User: How does an antibody grip a surface where exposed hydrophobic strands lie among charged side chains? The target is the bacterial small ribosomal subunit protein bS6.

Target sequence: MKTYDLLVILDLAGKEESLPEVLAIVENEVKSIGGRVLRTQKMDRKKFEYVAGPLESGFYANLTCQLPPEEIGKLRGKLELCAPVYRHLLVAAATEGEEKSRAKASQAAAAAEASL

Starting Fv: VH: QVQLLESGGKLVKPGGSLRLSCAASGFTFSDHDMIWIRQAPGKGLEWISYINYKGNLKIYADSLMGRFTISRDNAKNSLYLQMNSLRTEDTAVYYCARDKLNEDEEGLLFLTIDHWGQGTLVTVSS VL: DIVMTQSPLSLPVTPGEPASISCRSSQSEEYSFLSKFVEWYLQKPGQSPQLLIYLVSNRYSGVPDRFSGSGSGTDFTLKISRVEAEDAGVYYCMQRFFLEPTFGGGTKVEIK

Predicted structure:
Amino acid sequence: MKTYDLLVILDLAGKEESLPEVLAIVENEVKSIGGRVLRTQKMDRKKFEYVAGPLESGFYANLTCQLPPEEIGKLRGKLELCAPVYRHLLVAAATEGEEKSRAKASQAAAAAEASL
Amino acid sequence: QVQLLESGGKLVKPGGSLRLSCAASGFTFSDHDMIWIRQAPGKGLEWISYINYKGNLKIYADSLMGRFTISRDNAKNSLYLQMNSLRTEDTAVYYCARDKLNEDEEGLLFLTIDHWGQGTLVTVSS
Amino acid sequence: DIVMTQSPLSLPVTPGEPASISCRSSQSEEYSFLSKFVEWYLQKPGQSPQLLIYLVSNRYSGVPDRFSGSGSGTDFTLKISRVEAEDAGVYYCMQRFFLEPTFGGGTKVEIK
């Protein structure tokens, strides 16, 4: 199990209230390959100028996931067939050790300042 | 070997229009996203526009204010930039570039701007 | 939008000496996942730009190992361990917001 950032551009068919349903589809695809979503970060709608057809915007989101590395190809194939997922990118996230080390350093700095 | 060749740059007057072309060879053009980037004389690089491999998703830098249109013809392996209402500040070398979707051995999926054309000079002057 | 700020603007270097170029992103800390989408380019005199580094620290095919990239958060660095004459040119960083690239202002490396 390794941690990744899964970046998606979602087609909400112009209805922002559909975002939880569309995100749930993506999360279920992650779970279907033995993965787990740790965090979901939603961004505002992004307009696309001069887009062919009815799509005038996409909704950007990042899902920080734990995935079995051997199953990444399967997840990518599932997302390519996922109609509301207009685009996806996948990169390695910061390791838990790197995040914990940053958090520890921040706590130590705060403690040192307080003891002055 | 990947090759991108821009053409159509010339001297035009302010308020005029110009269409740039980019001929692609050495790769399957219809599988790749494409980008226009410009560089004013003595200045840095400025992204202009993006188009996906199908041609149905187009994104523009906000600074263009709707004056430019990106398009592609996959049957002709060609990328285009239609520039309207040209201004003196549009004077630049215009590059087309391939925005390659990479899959590494682990299956990570990311874009790189890995090949650039030679550029074509557009001069907007009275 | 992202603004990429490079320093220095100009960097005269003696051949064989190291060089270091900095790039800072204006990205919000809440979008820390964007910190991986950083590339570096070299534009040699009279040429178009060429890709050097992708995903912060990976050398593109054919790029010599004297080039290295590093960084995290909003601060990124390109290092050249021993500058050679053919390394002269303007170096650009770039950060991508999903599909939208933003270039830094450039750093001109000059060989003394």

Advisor: It has to cover the greasy patches without burying charges that lack a partner. The structures and outcomes here are all predicted, not measured. HC and LC mark the antibody's heavy and light chains, each numbered sequentially, and unprefixed residues are the target's. Each variant is made from the incumbent, the best design so far, and its mutations carry forward only if it does better.

User: What about HC D33→T + HC L111→N? The aspartate forms a salt bridge with R87, and the leucine rests on L89.

Advisor: This variant underperforms in silico. HC N111 hydrogen-bonds to R87, but HC T33 only grazes it, and LC F37 loses L89. That bond probably cannot repay the lost charge pair and hydrophobic cover, though neither mutation can be blamed alone.

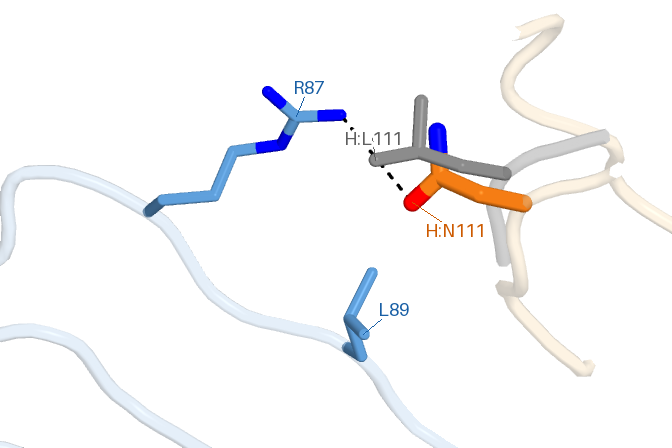
HC L111→N beside R87 and L89, with the old side chain gray, the new one orange and target residues blue. These views use one predicted model apiece and draw its polar contacts as dashes; the text goes by what most predictions agree on, which may be fewer bonds.

User: HC L109 lies against R76 and H88 and makes a backbone hydrogen bond with L90. What does HC L109→D do?

Advisor: Predicted binding is about the same. The aspartate keeps the backbone bond, touches L89 and forms a salt bridge with R76. Meanwhile HC E106 loses its hydrogen bond to Y4, so gains and losses may cancel.

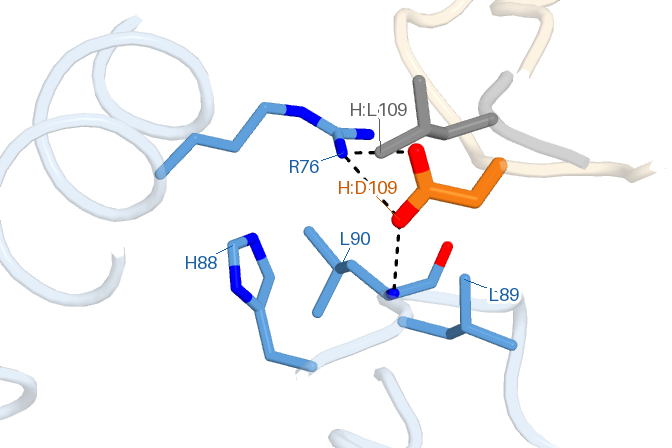
HC L109→D near R76, H88, L89 and L90, with the old binder overlaid on the new pose.

User: And HC N56→S, where the asparagine only brushes Y86?

Advisor: It ties with the incumbent in silico. The serine skims the stretch from E49 to A52, and neither side chain seems to contribute much.

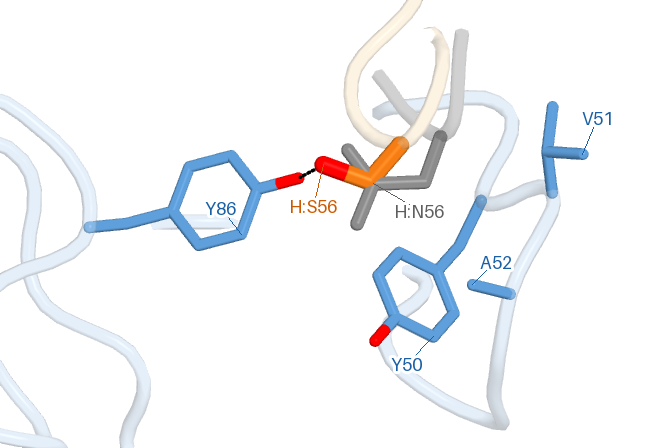
HC N56→S with Y50, V51, A52 and Y86.

User: Consider HC E103→I + HC F110→W. The glutamate lies against R76 in a salt bridge, while the phenylalanine grazes L89 and V91.

Advisor: The pair is predicted to stabilize the complex and becomes the incumbent. HC I103 still leans on R76, and HC W110 remains marginal. Elsewhere, HC L109 reaches L89 and LC E100 hydrogen-bonds to Y60. Nonpolar contact with the arginine's stem may serve as well as an exposed salt bridge, but the credit cannot be divided between the mutations.

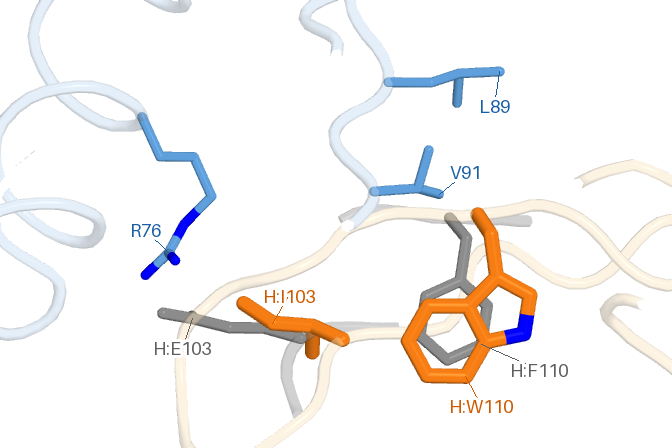
HC E103→I + HC F110→W with R76, L89 and V91.

User: LC F98 spreads across L7, V8, I9, M43, Y60 and A61. How does LC F98→L fare?

Advisor: The prediction is essentially unchanged. Leucine keeps only L7, M43 and Y60, and LC E100 loses its bond to Y60. Covering the middle of this hydrophobic patch may be enough.

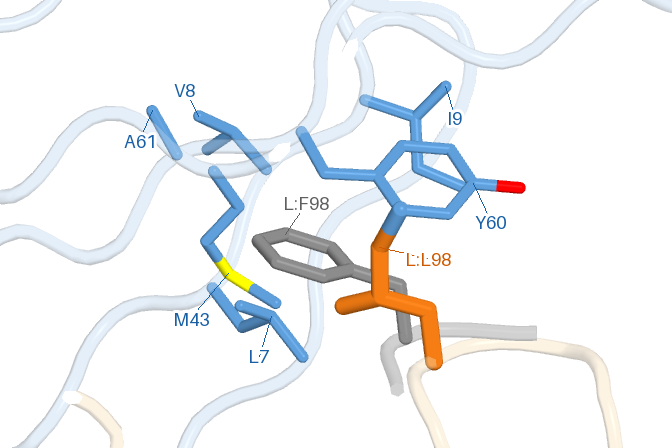
LC F98→L among L7, V8, I9, M43, Y60 and A61.

User: What of LC S32→P + LC K36→R? The serine just reaches R39 and R102, and the lysine sits against V91.

Advisor: Expected binding holds level. The proline brushes Q41, and the arginine hydrogen-bonds to the A92 backbone. LC L34 gains M43 while HC I103 leaves R76, which suggests an even exchange.

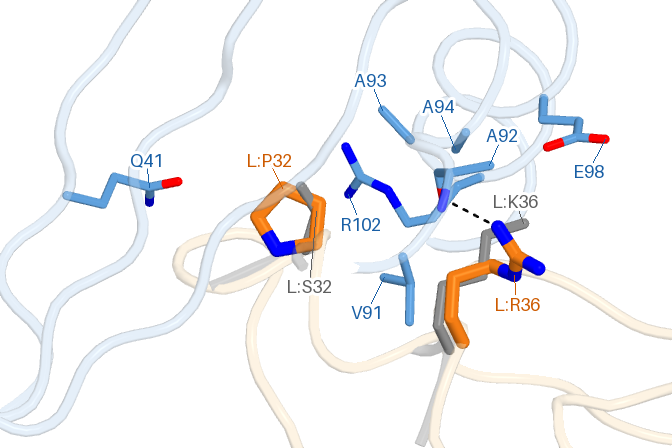
LC S32→P + LC K36→R near Q41, V91, A92 and R102.

User: Take HC L109→G + LC S35→N. Besides its backbone bond with L90, the leucine now contacts R76, H88 and L89. The serine hardly meets R102.

Advisor: This performs on a par with the incumbent in silico. Glycine keeps only the backbone bond, and LC N35 finds no lasting partner. The pose shifts, with HC Y53 hydrogen-bonding to E80 and LC F98 reaching L89, which may offset the missing side chain.

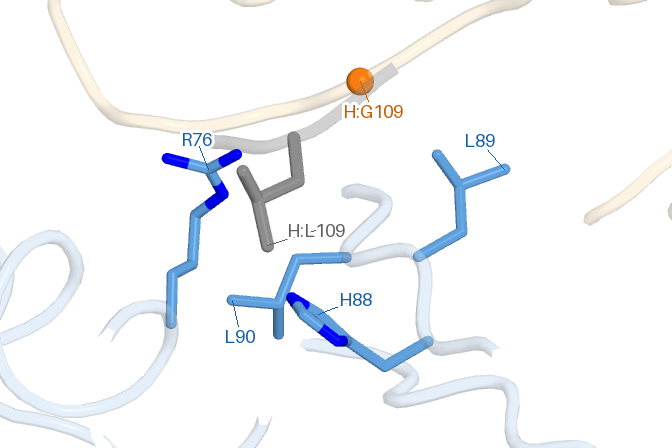
HC L109→G with R76, H88, L89 and L90.

User: HC Y50 hydrogen-bonds to R87, and HC L108 nestles against Y4, L90 and V91. What happens with HC Y50→F + HC L108→E?

Advisor: The variant is expected to be a weaker binder. Without the hydroxyl, HC F50 scarcely contacts R87. HC E108 touches V91 and bonds to the A92 backbone but gives up Y4 and L90. A carboxylate plausibly suits that hydrophobic patch poorly, although the tyrosine change may also matter.

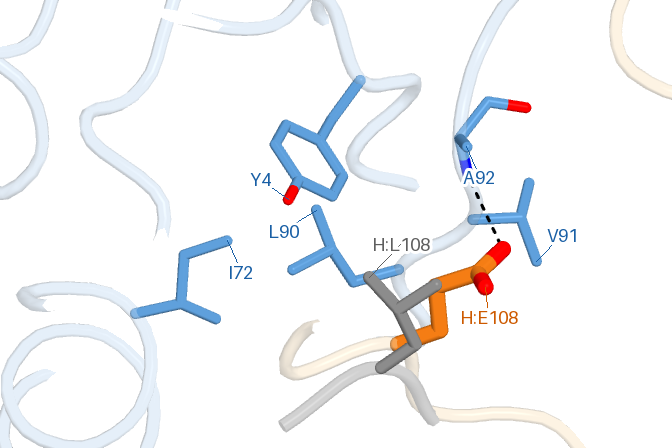
HC L108→E with Y4, I72, L90, V91 and A92.

User: And LC F33→R? That ring lies over D5, L7, Q41, M43 and N62.

Advisor: It is predicted to destabilize the complex. The arginine abandons that whole patch for a salt bridge with E99. A likely solvent-exposed charge pair seems poor compensation for a flat ring covering the strands.

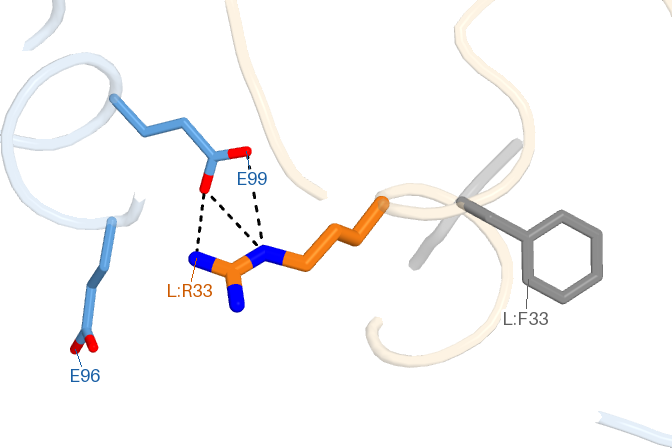
LC F33→R near E96 and E99, with the old binder overlaid on the new pose.

User: HC N52 makes only glancing contact with R87. What about HC N52→M?

Advisor: It outperforms the incumbent in silico and takes its place. Methionine settles against Y86 and R87, probably because its longer, flexible, nonpolar chain can reach the ring and the arginine's stem. The gain comes even though HC Y50 loses its hydrogen bond to R87.

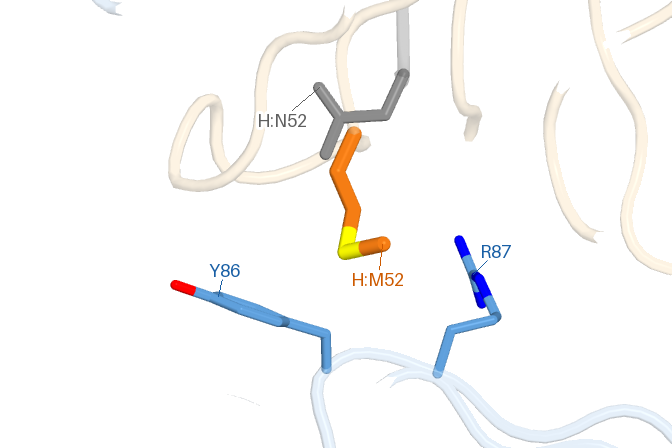
HC N52→M beside Y86 and R87.

User: How does HC E105→S + LC R96→Y compare? Neither original residue keeps contact with the target.

Advisor: Modelled binding stays much the same. Neither replacement engages the target either, and a new contact between HC L101 and R87 brings no evident benefit.

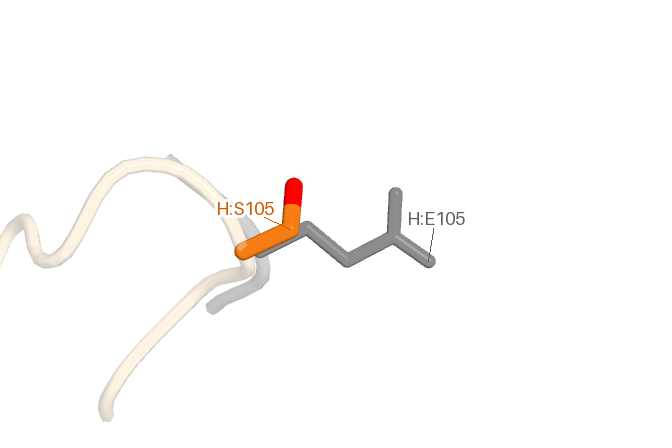
HC E105→S, with no target residue close enough to draw.

User: What about HC E105→S alone, again replacing a glutamate with no steady partner?

Advisor: It matches the incumbent in silico. The serine also stays clear of the target, so this charge appears dispensable.

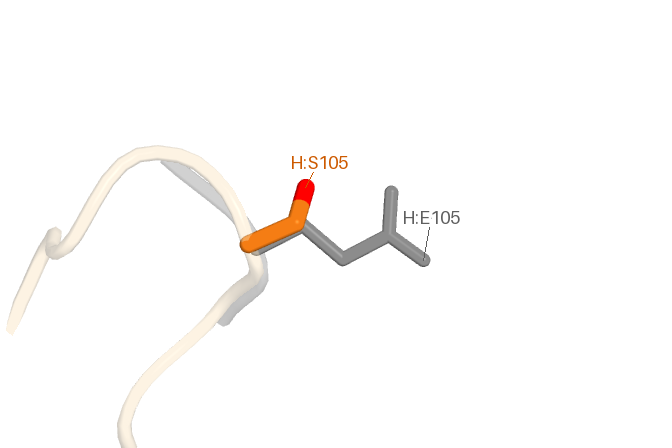
HC E105→S on its own, with no target residue near enough to show.

User: Consider HC L109→R + HC L111→F. The former leucine contacts R76, H88 and L89 and bonds to the L90 backbone, and the latter rests on L89.

Advisor: A weaker binder is expected. HC R109 keeps those contacts and adds a salt bridge with E80 and hydrogen bonds to H88, but brings its positive charge close to R76 and R87. Repulsion would fit the tolerance of aspartate and glycine here. Still, HC F111, which stays on L89, could contribute through its bulk.

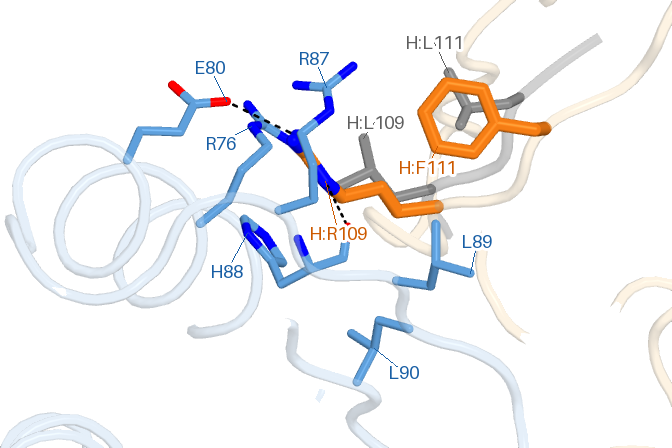
HC L109→R + HC L111→F with R76, E80, R87, H88, L89 and L90.

User: And LC R96→Y alone, where the arginine has no lasting target contact?

Advisor: Predicted stability is about even. The tyrosine makes no steady contact either. HC M65 newly touches K47, a change the mutation's own contacts do not explain.

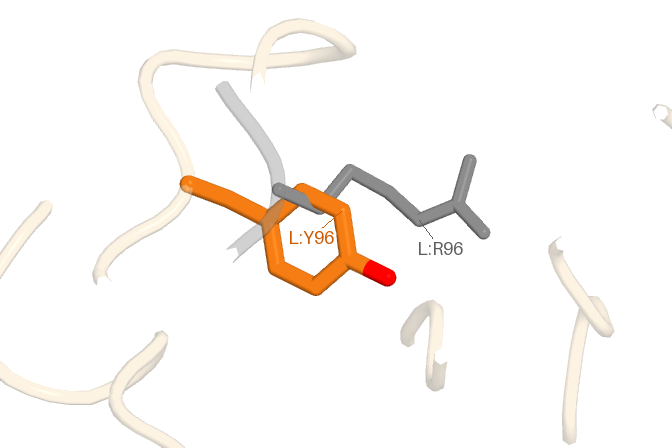
LC R96→Y, with no target residue within drawing range.

User: Which design is best overall?

Advisor: The one carrying HC N52→M + HC E103→I + HC F110→W. It far outperforms the starting design in silico, with a confidently predicted interface.

Its sequence: VH: QVQLLESGGKLVKPGGSLRLSCAASGFTFSDHDMIWIRQAPGKGLEWISYIMYKGNLKIYADSLMGRFTISRDNAKNSLYLQMNSLRTEDTAVYYCARDKLNIDEEGLLWLTIDHWGQGTLVTVSS VL: DIVMTQSPLSLPVTPGEPASISCRSSQSEEYSFLSKFVEWYLQKPGQSPQLLIYLVSNRYSGVPDRFSGSGSGTDFTLKISRVEAEDAGVYYCMQRFFLEPTFGGGTKVEIK

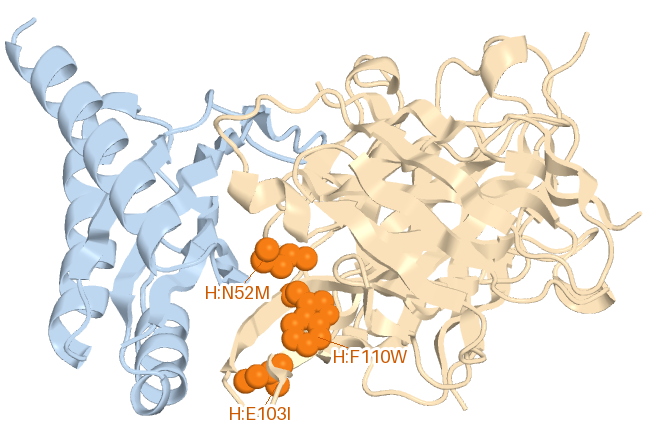
The whole final complex, with the target pale blue, the binder pale orange and side chains that differ from the start as orange spheres.

User: What does this target want from a binder?

Advisor: The predictions favor broad hydrophobic cover of its strands. That means a ring at LC F33 over L7 and M43, phenylalanine or leucine at LC 98, and a flexible nonpolar chain at HC 52 against Y86 and R87. Paired mutations also support, less firmly, leucines at HC 108 and HC 111, and HC I103 together with HC W110.

The final model pairs HC D33 with R87, HC E106 with K2, and LC E100 with K46, though none of these salt bridges is tested in isolation. HC 109 keeps its backbone bond with L90 through every substitution, while HC 56, HC 105 and LC 96 look permissive.

The predictions argue against trading hydrophobic cover for an isolated polar contact, and probably against placing positive charge beside R76 and R87.